# Nanobody mutations against an Agromyces hemerythrin-like protein

The target is a hemerythrin-like domain-containing protein from Agromyces.

Target sequence: MTERLPSTGAPAAPDAPATPCRSDEVVLIHLVFRRLFGDAPGLVRDVAPGDVDRAAFLARHLLGLTEMLHTHHRAEDAFFWDRMAERAPACGLHVTAMRRQHEALSDELDVVDALVDDWKAEADVIAAEHLAVALDQVDRALAVHLDDEERDAFPVLDEVLSEVEWDEISAEVGRERPALPLFLLVGLIMDSLPESERDAWIARELPWPMRAAYRLVGRRSYERQLQRLRPAASSPKGSRPLA

Starting nanobody, numbered sequentially along the chain: QVQLQESGGGLVQAGGSLRLSCAASGRTDDIRFRGWYRQAPGKEREFVATIAVSGYSVYADSVKGRFTISRDNAKNTVYLQMNSLKPEDTAVYYCAARYRLSIFFNVPDPLLYEYWGQGTQVTVSS

Predicted structure:
């Protein structure tokens, strides 16, 4: 999938750095969701039957992931759709579709959470397959939803929301810590960017203390978490889905 | 570079009020948020309130209804009006400022702030 990404090759502008569309920030969070939900069914299927320690670790990860997606969609429902419907009423069918897709995904995530709780106690192979199938369903539904949202809603949001309003949304959403570790999110975003864009992104979007912390300890913390999720022998080899 | 200077701290009886000020100087046009954090002895620094350039404000649950953050753009100053003070509000209060951030990063994380004041002590006696 070829999607809008932050601009490549940011110029050396000493006083006023270029600012990409604000919806590009949300696309980057979507890349994290696509990666983590895409990997999830296989992670569950790879757990040896009866390995309750591995199941408990993955259960904590999966419950954090589903909570983070719930929170993400609640923020969009609270802050994006009413403004879009009011200010771009010709796009009202897209708003209706986005709300329906959020409701359906919310129901599917609730099923996943219940199956995680059922599975983690004994790491039973039948419970694992039920969970993996539910995760496959979420992954497929999420891919369609994120594609529709990025194609049909985000360009409108960039036109109808002011920079001030994006700041207000950022302040309200950011009141609480995300359900997944901050450096896992930063690392996944960095790895999702082309190498040539990583320095420009981190310089533009992160203050220098966060950049320093990521370089000194955060990158290593991210890599350790990623290894715990996907031991090197089970990592998909270099393949990339077409855009 | 940006410098932040807090003032207005002091000793007050429970139920009383204080108003903190945070004056900013230097190159402030990059700052999209200014806020207040506090740190009690032996505790981690915690979020109190933040205000965007628009005046939109967000509060920690523990201070909602008692504290009000505001701004005076002509003086480049942010205020924290603290009413109905409790002994648990005793802390060093820090002003902090930040650039625009992704809408899904955690606002309370001190690593997301580049500029900090030196702090002002607020002590609330029983």
């Amino acid at each position: 999938m070829t999607e809008r990404l932050p601009s490549t090759g940011a110029p050396a502008a000493p006083d006023a750095p270029a600012t990409p569309c604000r919806s590009d920030e949300v696309v980057l969070i979507h890349l994290v969701f696509r990666r983590l939900f895409g990997d999830a069914p296989g992670l569950v299927r790879d757990v040896a039957p009866g390995d309750v320690d591995r199941a408990a670790f993955l259960a904590r990860h999966l419950l954090g992931l589903t909570e983070m997606l719930h929170t993400h969609h609640r923020a969009e429902d609270a802050f994006f759709w009413d403004r879009m419907a009011e200010r771009a009423p010709a796009c009202g069918l897209h708003v209706t579709a986005m709300r329906r897709q959020h409701e359906a995904l919310s129901d599917e995530l609730d099923v996943v959470d219940a199956l995680v709780d059922d599975w983690k106690a004994e790491a039973d192979v039948i419970a694992a397959e039920h969970l993996a199938v539910a995760l496959d369903q979420v992954d497929r539904a999420l891919a369609v939803h994120l594609d529709d949202e990025e194609r049909d809603a985000f360009p409108v949001l960039d036109e109808v929301l002011s920079e001030v309003e994006w700041d207000e949304i950022s302040a309200e959403v950011g009141r609480e810590r995300p359900a997944l570790p901050l450096f896992l999110l930063v690392g996944l975003i960095m790895d999702s960017l082309p190498e040539s864009e990583r320095d420009a992104w981190i310089a533009r979007e992160l203050p220098w203390p966060m950049r320093a912390a990521y370089r000194l300890v955060g990158r290593r913390s991210y890599e350790r978490q990623l290894q715990r999720l996907r031991p090197a022998a089970s990592s998909p080899k270099g393949s990339r889905p077409l855009a | 570079q940006v410098q932040l200077q807090e003032s207005g701290g002091g000793l007050v009886q429970a139920g009383g009020s204080l108003r903190l000020s945070c004056a900013a100087s230097g190159r402030t046009d990059d700052i999209r948020f200014r806020g207040w954090y506090r740190q009690a002895p032996g505790k981690e620094r915690e979020f109190v309130a933040t205000i965007a350039v628009s005046g939109y404000s967000v509060y920690a649950d523990s201070v909602k209804g008692r504290f009000t953050i505001s701004r005076d753009n002509a003086k480049n100053t942010v205020y924290l009006q603290m009413n109905s003070l409790k002994p648990e509000d005793t802390a060093v209060y820090y002003c902090a400022a930040r650039y625009r951030l992704s809408i899904f990063f955690n606002v309370p994380d001190p690593l997301l702030y580049e500029y900090w004041g030196q702090g002002t002590q607020v002590t609330v006696s029983s």

All structures and binding outcomes here are computed predictions, not measurements.

## L111V

Q: Is the L111V variant going to bind the target worse?

A: No, it is predicted to bind about equally, so the starting design remains the incumbent. In the binder's CDR3 loop, Leu111 rests on target Pro209 and Met210 and shares a backbone hydrogen bond with Met210. The shorter valine only grazes target Pro207. The pose shifts, and new contacts from the CDR2 loop may offset the loss.

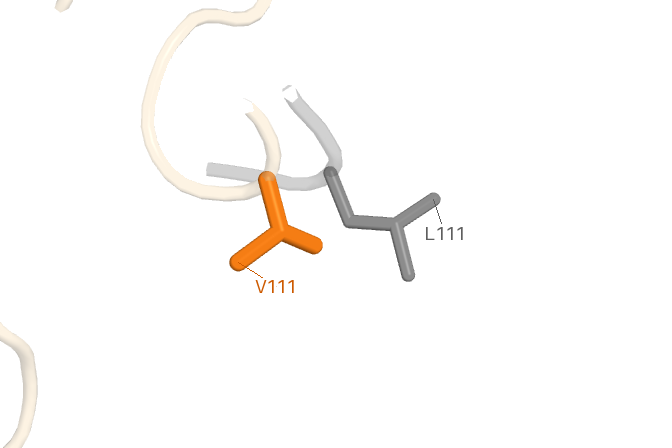
L111V, with the old binder overlaid on the new pose, the old side chain gray and the new orange; target residues, blue elsewhere, are too distant to draw. Here and below, any dashes link polar atoms that lie close in one sampled model; some don't hold up in repeat predictions, and the text doesn't count them.

## E114Y

Q: Should I prioritize E114Y when choosing which binders to make?

A: No, deprioritize it; predicted binding falls sharply. Binder Glu114 in CDR3 lies against target Pro207. With tyrosine, the complex cannot be modelled reliably, so no contacts reveal whether added bulk or lost charge is responsible.

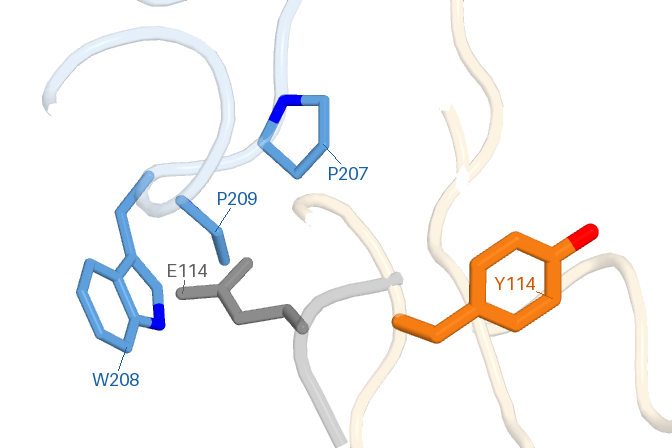
E114Y overlaid on the incumbent's pose, beside target Pro207, Trp208 and Pro209.

## N106Y

Q: Is N106Y positive, negative or null for affinity?

A: Strongly positive, the prediction says, and this candidate becomes the incumbent. Binder Asn106 in CDR3 touches target Arg177, whereas tyrosine spreads across Arg175, Glu176 and Arg177. A broad ring probably covers this target loop better, outweighing losses that include the salt bridge from binder Asp61 to target Arg175.

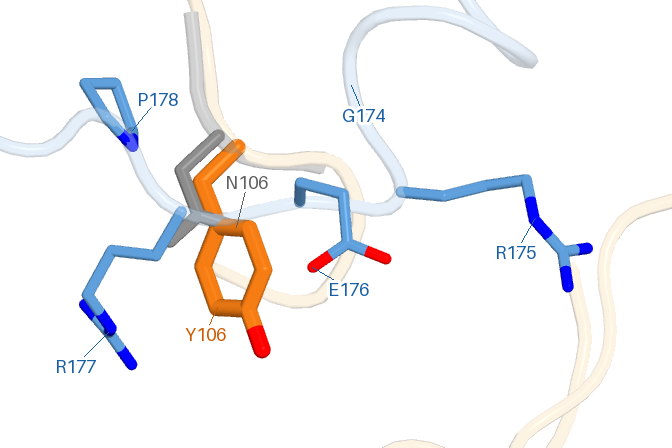
N106Y beside the target stretch from Gly174 to Pro178.

## L101I/S102N

Q: Is binding to the target enhanced by L101I/S102N?

A: No, modelled binding is essentially unaltered, and neither CDR3 mutation is kept. Binder Ile101 retains a backbone hydrogen bond to target Ser170 but loses another to Arg22, along with leucine's packing on Ser170 and Ala171. Binder Asn102 bonds to target Glu205 as serine does, and adds contact with Glu25. Gains and losses may cancel.

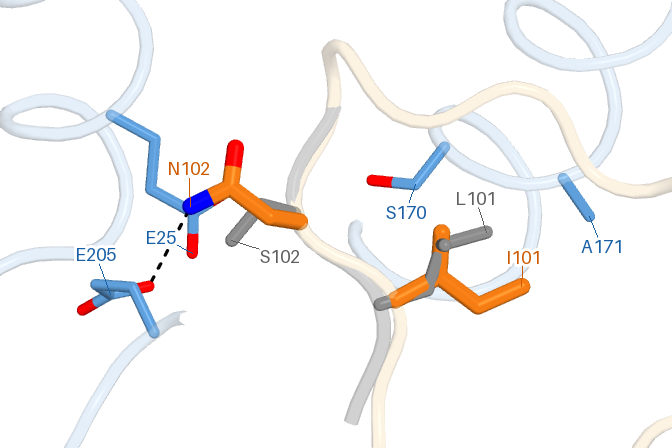
L101I/S102N with target Glu25, Ser170, Ala171 and Glu205.

## F104L/Y106F

Q: What does F104L/Y106F do to binding?

A: It severely impairs predicted binding, so the incumbent stays. Binder Phe104 in CDR3 sits among target Ile29, Ile189 and Trp201, and leucine trades Trp201 for Leu185. Binder Phe106 touches the same target residues as tyrosine. Leucine may fill the hydrophobic site less well than a ring, but the missing hydroxyl at 106 could also matter.

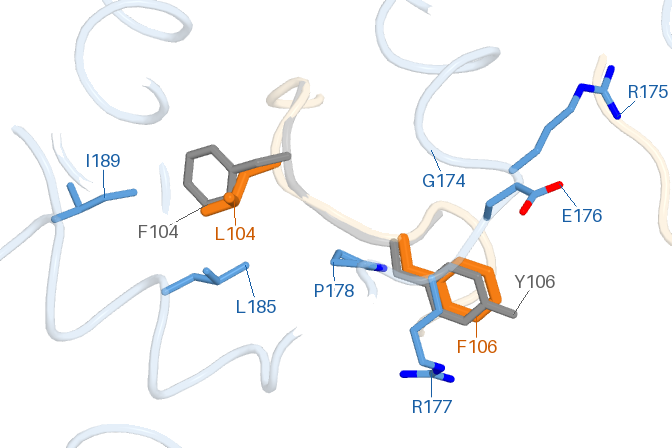
F104L/Y106F with target Gly174 through Pro178, Leu185 and Ile189.

## S102L/P108G

Q: Does S102L/P108G deserve priority among binders to make?

A: Yes, predicted binding rises, and both CDR3 mutations join the incumbent. Binder Leu102 replaces serine's hydrogen bond to target Glu205 with packing against Glu25 and Glu205, plausibly along their carbon stems. Binder Pro108 only brushes target Gly174, and glycine makes no lasting contact. Better packing, a freer loop or both could explain the gain.

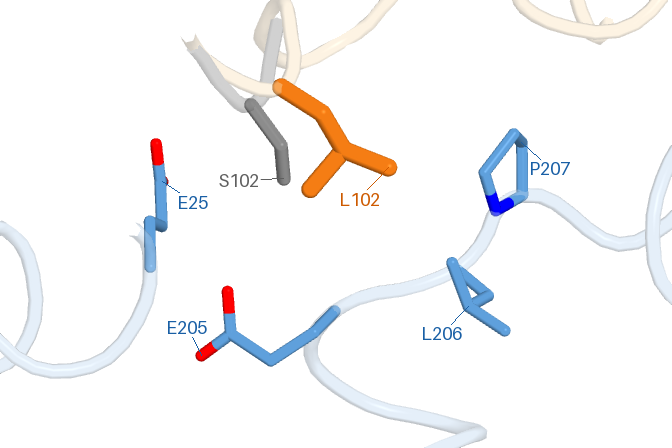
S102L with target Glu25, Glu205, Leu206 and Pro207.

## Y56S/E114Q

Q: How does Y56S/E114Q rate for affinity: positive, negative or null?

A: Negative, by prediction, and the pair is dropped. In CDR2, binder Tyr56 lies along target Glu168, Ala171 and Glu172 and hydrogen bonds to Glu172; serine hardly reaches that helix. Binder Gln114 still touches target Pro207 and Trp208 but loses Pro209 and a backbone hydrogen bond to Trp208. Either mutation could be costly.

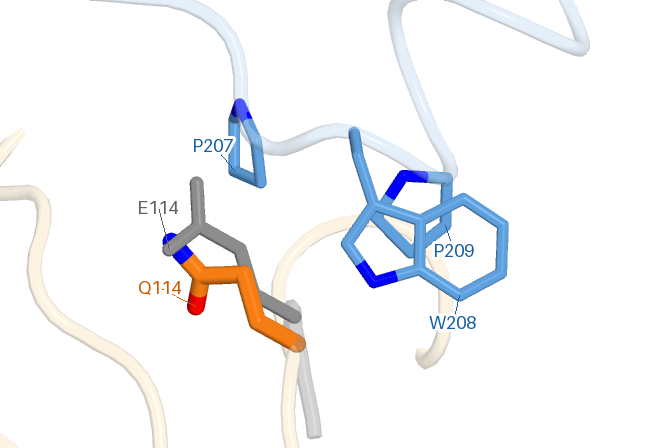
E114Q with target Pro207, Trp208 and Pro209.

## I103K/Y106Q

Q: Does I103K/Y106Q enhance binding?

A: No, computed binding is greatly diminished, and the incumbent holds. Binder Ile103 in CDR3 nestles against target Glu25, Phe80, Trp166 and Ser170, with a backbone hydrogen bond to Glu25. Lysine merely skims Glu25 and Ser170, perhaps because its charge suits the partly aromatic site poorly. Binder Gln106 also gives up target Arg175 and Arg177 for Pro178, so the blame cannot be assigned.

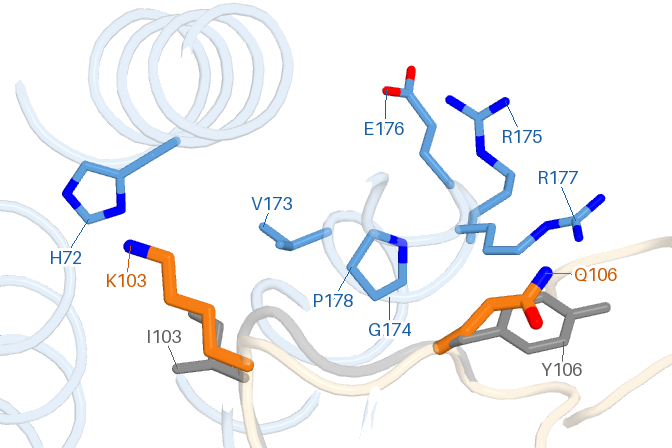
I103K/Y106Q with target His72 and Val173 through Pro178.

## L111F

Q: How does L111F affect binding?

A: It leaves predicted binding about unchanged and is not kept. Binder Leu111 touches target Pro209, Met210 and Ala213. Phenylalanine adds target Leu182 and a backbone hydrogen bond with Met210, while binder Glu114 loses its backbone bond to target Trp208. This nonpolar patch seems to accept extra bulk without rewarding it.

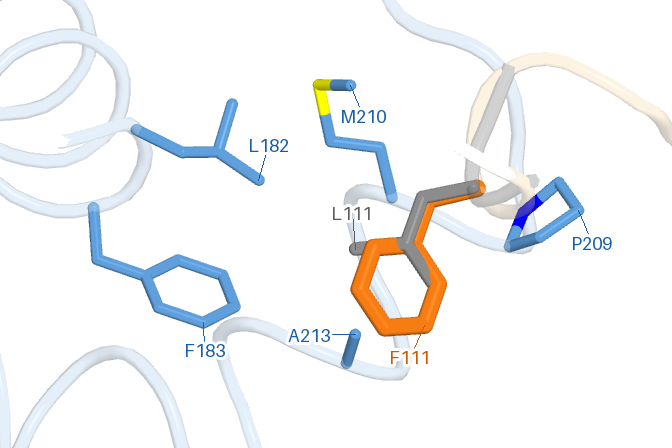
L111F with target Leu182, Phe183, Pro209, Met210 and Ala213.

## R98M/Y99E

Q: Will the R98M/Y99E variant bind the target worse?

A: No, it is predicted to bind better and becomes the incumbent. At the start of CDR3, binder Arg98 touches target Pro207, but methionine has no steady partner, and neither residue at 99 has one. The contacts do not explain the gain. One untested possibility is that the pair helps shape the loop.

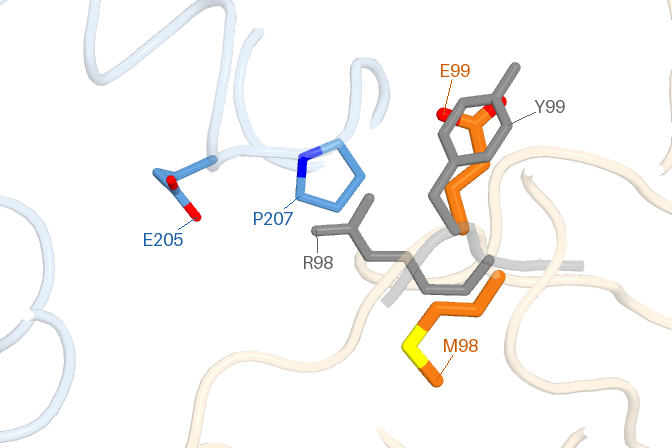
R98M/Y99E with target Glu205 and Pro207.

## Y56F/L112G

Q: Should I move Y56F/L112G up my list of binders to make?

A: There is no particular reason to; expected binding is about the same, and the incumbent stays. Binder Phe56 loses the hydrogen bond to target Glu172 but preserves the ring's packing. In CDR3, binder Gly112 gives up most of leucine's contact with target Pro207 and Met210. Neither the hydroxyl nor that leucine appears essential.

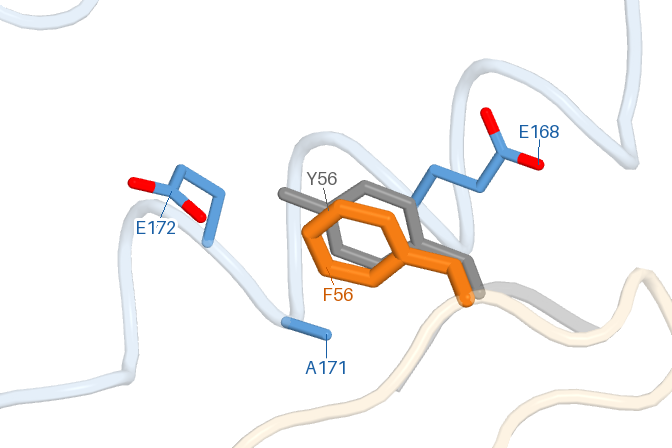
Y56F with target Glu168, Ala171 and Glu172.

## Y56F/F104Y

Q: Would you call Y56F/F104Y positive, negative or null for affinity?

A: Most likely null, going by the prediction, so neither is kept. Binder Phe56 again packs without its hydrogen bond. Binder Phe104 now sits among target Val26, Ile29, His72, Ala75 and Val173; tyrosine keeps all but Ala75 and hydrogen bonds to His72. Retaining both rings may matter more than where the hydroxyl goes.

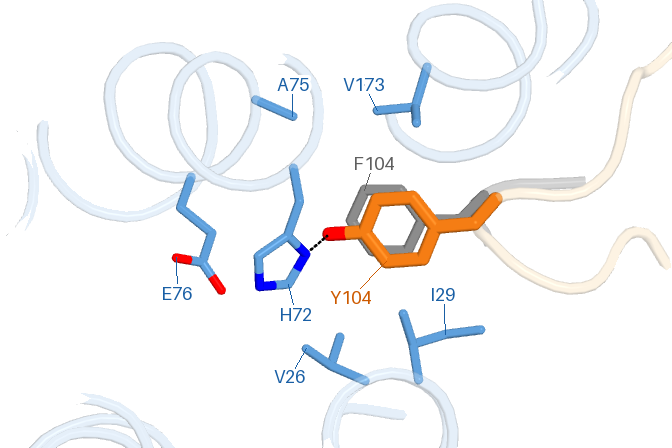
F104Y with target Val26, Ile29, His72, Ala75, Glu76 and Val173.

## R100K/Y106W

Q: Is binding enhanced by R100K/Y106W?

A: No, it is essentially unaltered in the model, and the incumbent remains. In CDR3, binder Lys100 preserves arginine's salt bridge to target Glu205 and no longer sits close to the like-charged Arg22. Binder Trp106 still covers target Glu176 and Arg177, and swaps packing on Arg175 for a hydrogen bond to its backbone. Both mutations conserve side-chain character, which probably explains the tie.

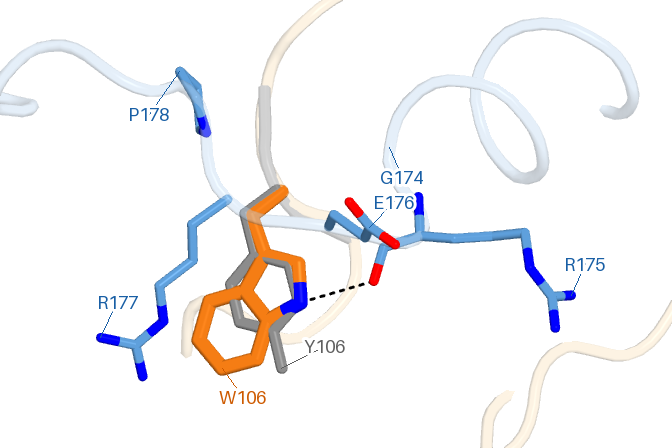
Y106W beside target Gly174 through Pro178.

## Y56R/V107S

Q: What happens to binding with Y56R/V107S?

A: Predicted binding is impaired, and the pair is set aside. Binder Arg56 forms a salt bridge with target Glu172 but loses packing on Ala171 and Glu172 and approaches the positive Arg175. In CDR3, binder Ser107 keeps the backbone hydrogen bond with target Gly174 and adds another, yet loses valine's packing on Ala171 and Gly174. The polar gains apparently cannot cover the costs.

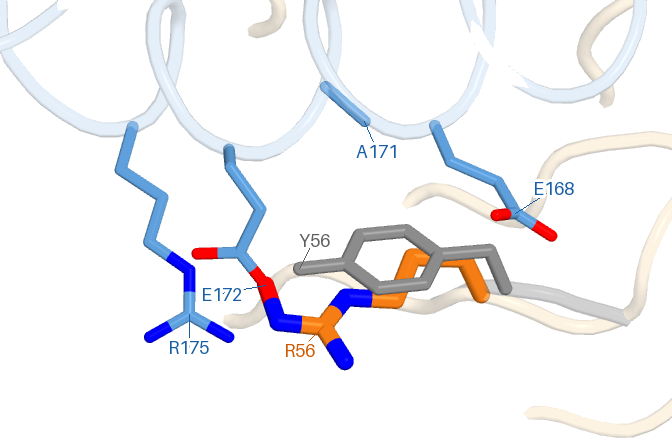
Y56R with target Glu168, Ala171, Glu172 and Arg175.

## V58D/F105L

Q: Is V58D/F105L going to bind the target worse?

A: Yes, it is modelled as worse, so the incumbent stands. Binder Val58 in CDR2 touches target Ala171 and Arg175; aspartate loses Ala171 but forms a salt bridge with Arg175. Binder Phe105 in CDR3 spans target Leu182, Val186 and Met210, whereas leucine reaches only Met210, and neighboring binder Phe104 changes partners. Disturbed hydrophobic packing is a plausible cause, though neither mutation is tested alone.

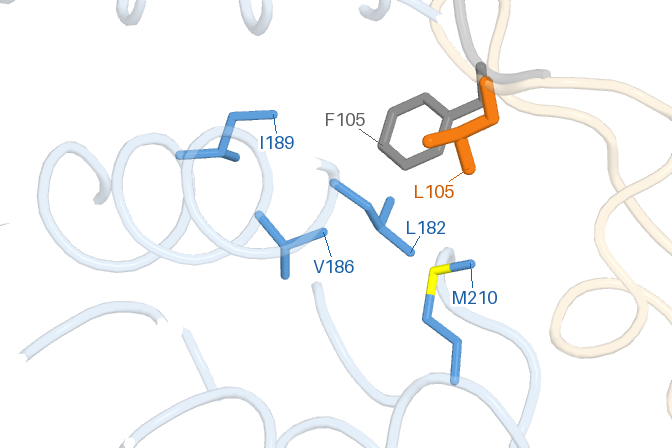
F105L with target Leu182, Val186, Ile189 and Met210.

## Y56P/L111D

Q: Should I prioritize making Y56P/L111D?

A: No, predicted binding falls, and neither mutation is kept. Of tyrosine's target partners, binder Pro56 retains only Glu168, and nearby binder Ser54 loses its hydrogen bond to that residue. Binder Asp111 holds on to target Met210 but loses Pro209 and Ala213. Removing the aromatic ring, placing a charge on a nonpolar patch or both may be responsible.

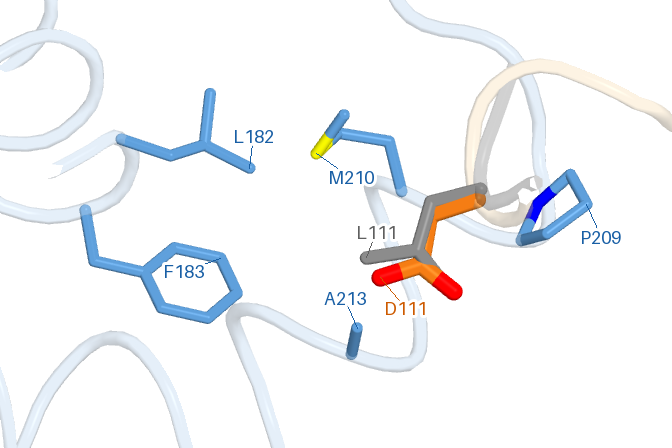
L111D with target Leu182, Phe183, Pro209, Met210 and Ala213.

## R98M/Y99E/S102L/N106Y/P108G

The best design overall carries these five CDR3 mutations. It is predicted to bind far better than the start, with a confidently modelled interface.

Final sequence: QVQLQESGGGLVQAGGSLRLSCAASGRTDDIRFRGWYRQAPGKEREFVATIAVSGYSVYADSVKGRFTISRDNAKNTVYLQMNSLKPEDTAVYYCAAMERLLIFFYVGDPLLYEYWGQGTQVTVSS

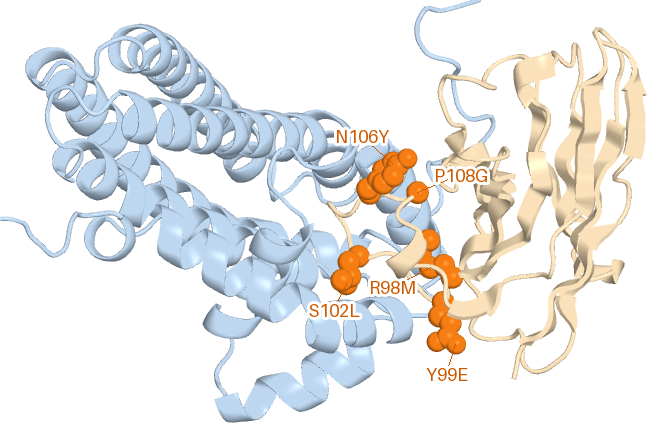
The whole final complex, with the target pale blue, the binder pale orange and the side chains that differ from the start as orange spheres.

## What this target wants from a binder

The predictions favor a hydrophobic, aromatic center in CDR3. Binder Ile103 meets target Phe80 and Trp166, a phenylalanine or tyrosine at binder position 104 sits by target Ile29 and His72, and binder Phe105 covers target Leu182, Val186 and Met210. The clearest single gain is binder Tyr106 against target Arg175 to Arg177, where tryptophan also appears acceptable.

Around that center, they favor an aromatic ring at binder position 56 and valine at 107, both near target Ala171, along with binder Glu114 beside target Pro207 to Pro209. Arginine or lysine at binder position 100 pairs with target Glu205, and binder position 111 accepts nonpolar side chains of several sizes. S102L/P108G and R98M/Y99E are supported only as pairs.

The predictions disfavor tyrosine at binder position 114. On the less direct evidence of paired mutations, they also disfavor removing the aromatic rings at 56, 104, 105 or 106 and putting charges at 103 or 111. Preserve packing first: candidates that give it up while gaining a salt bridge are still predicted to bind worse.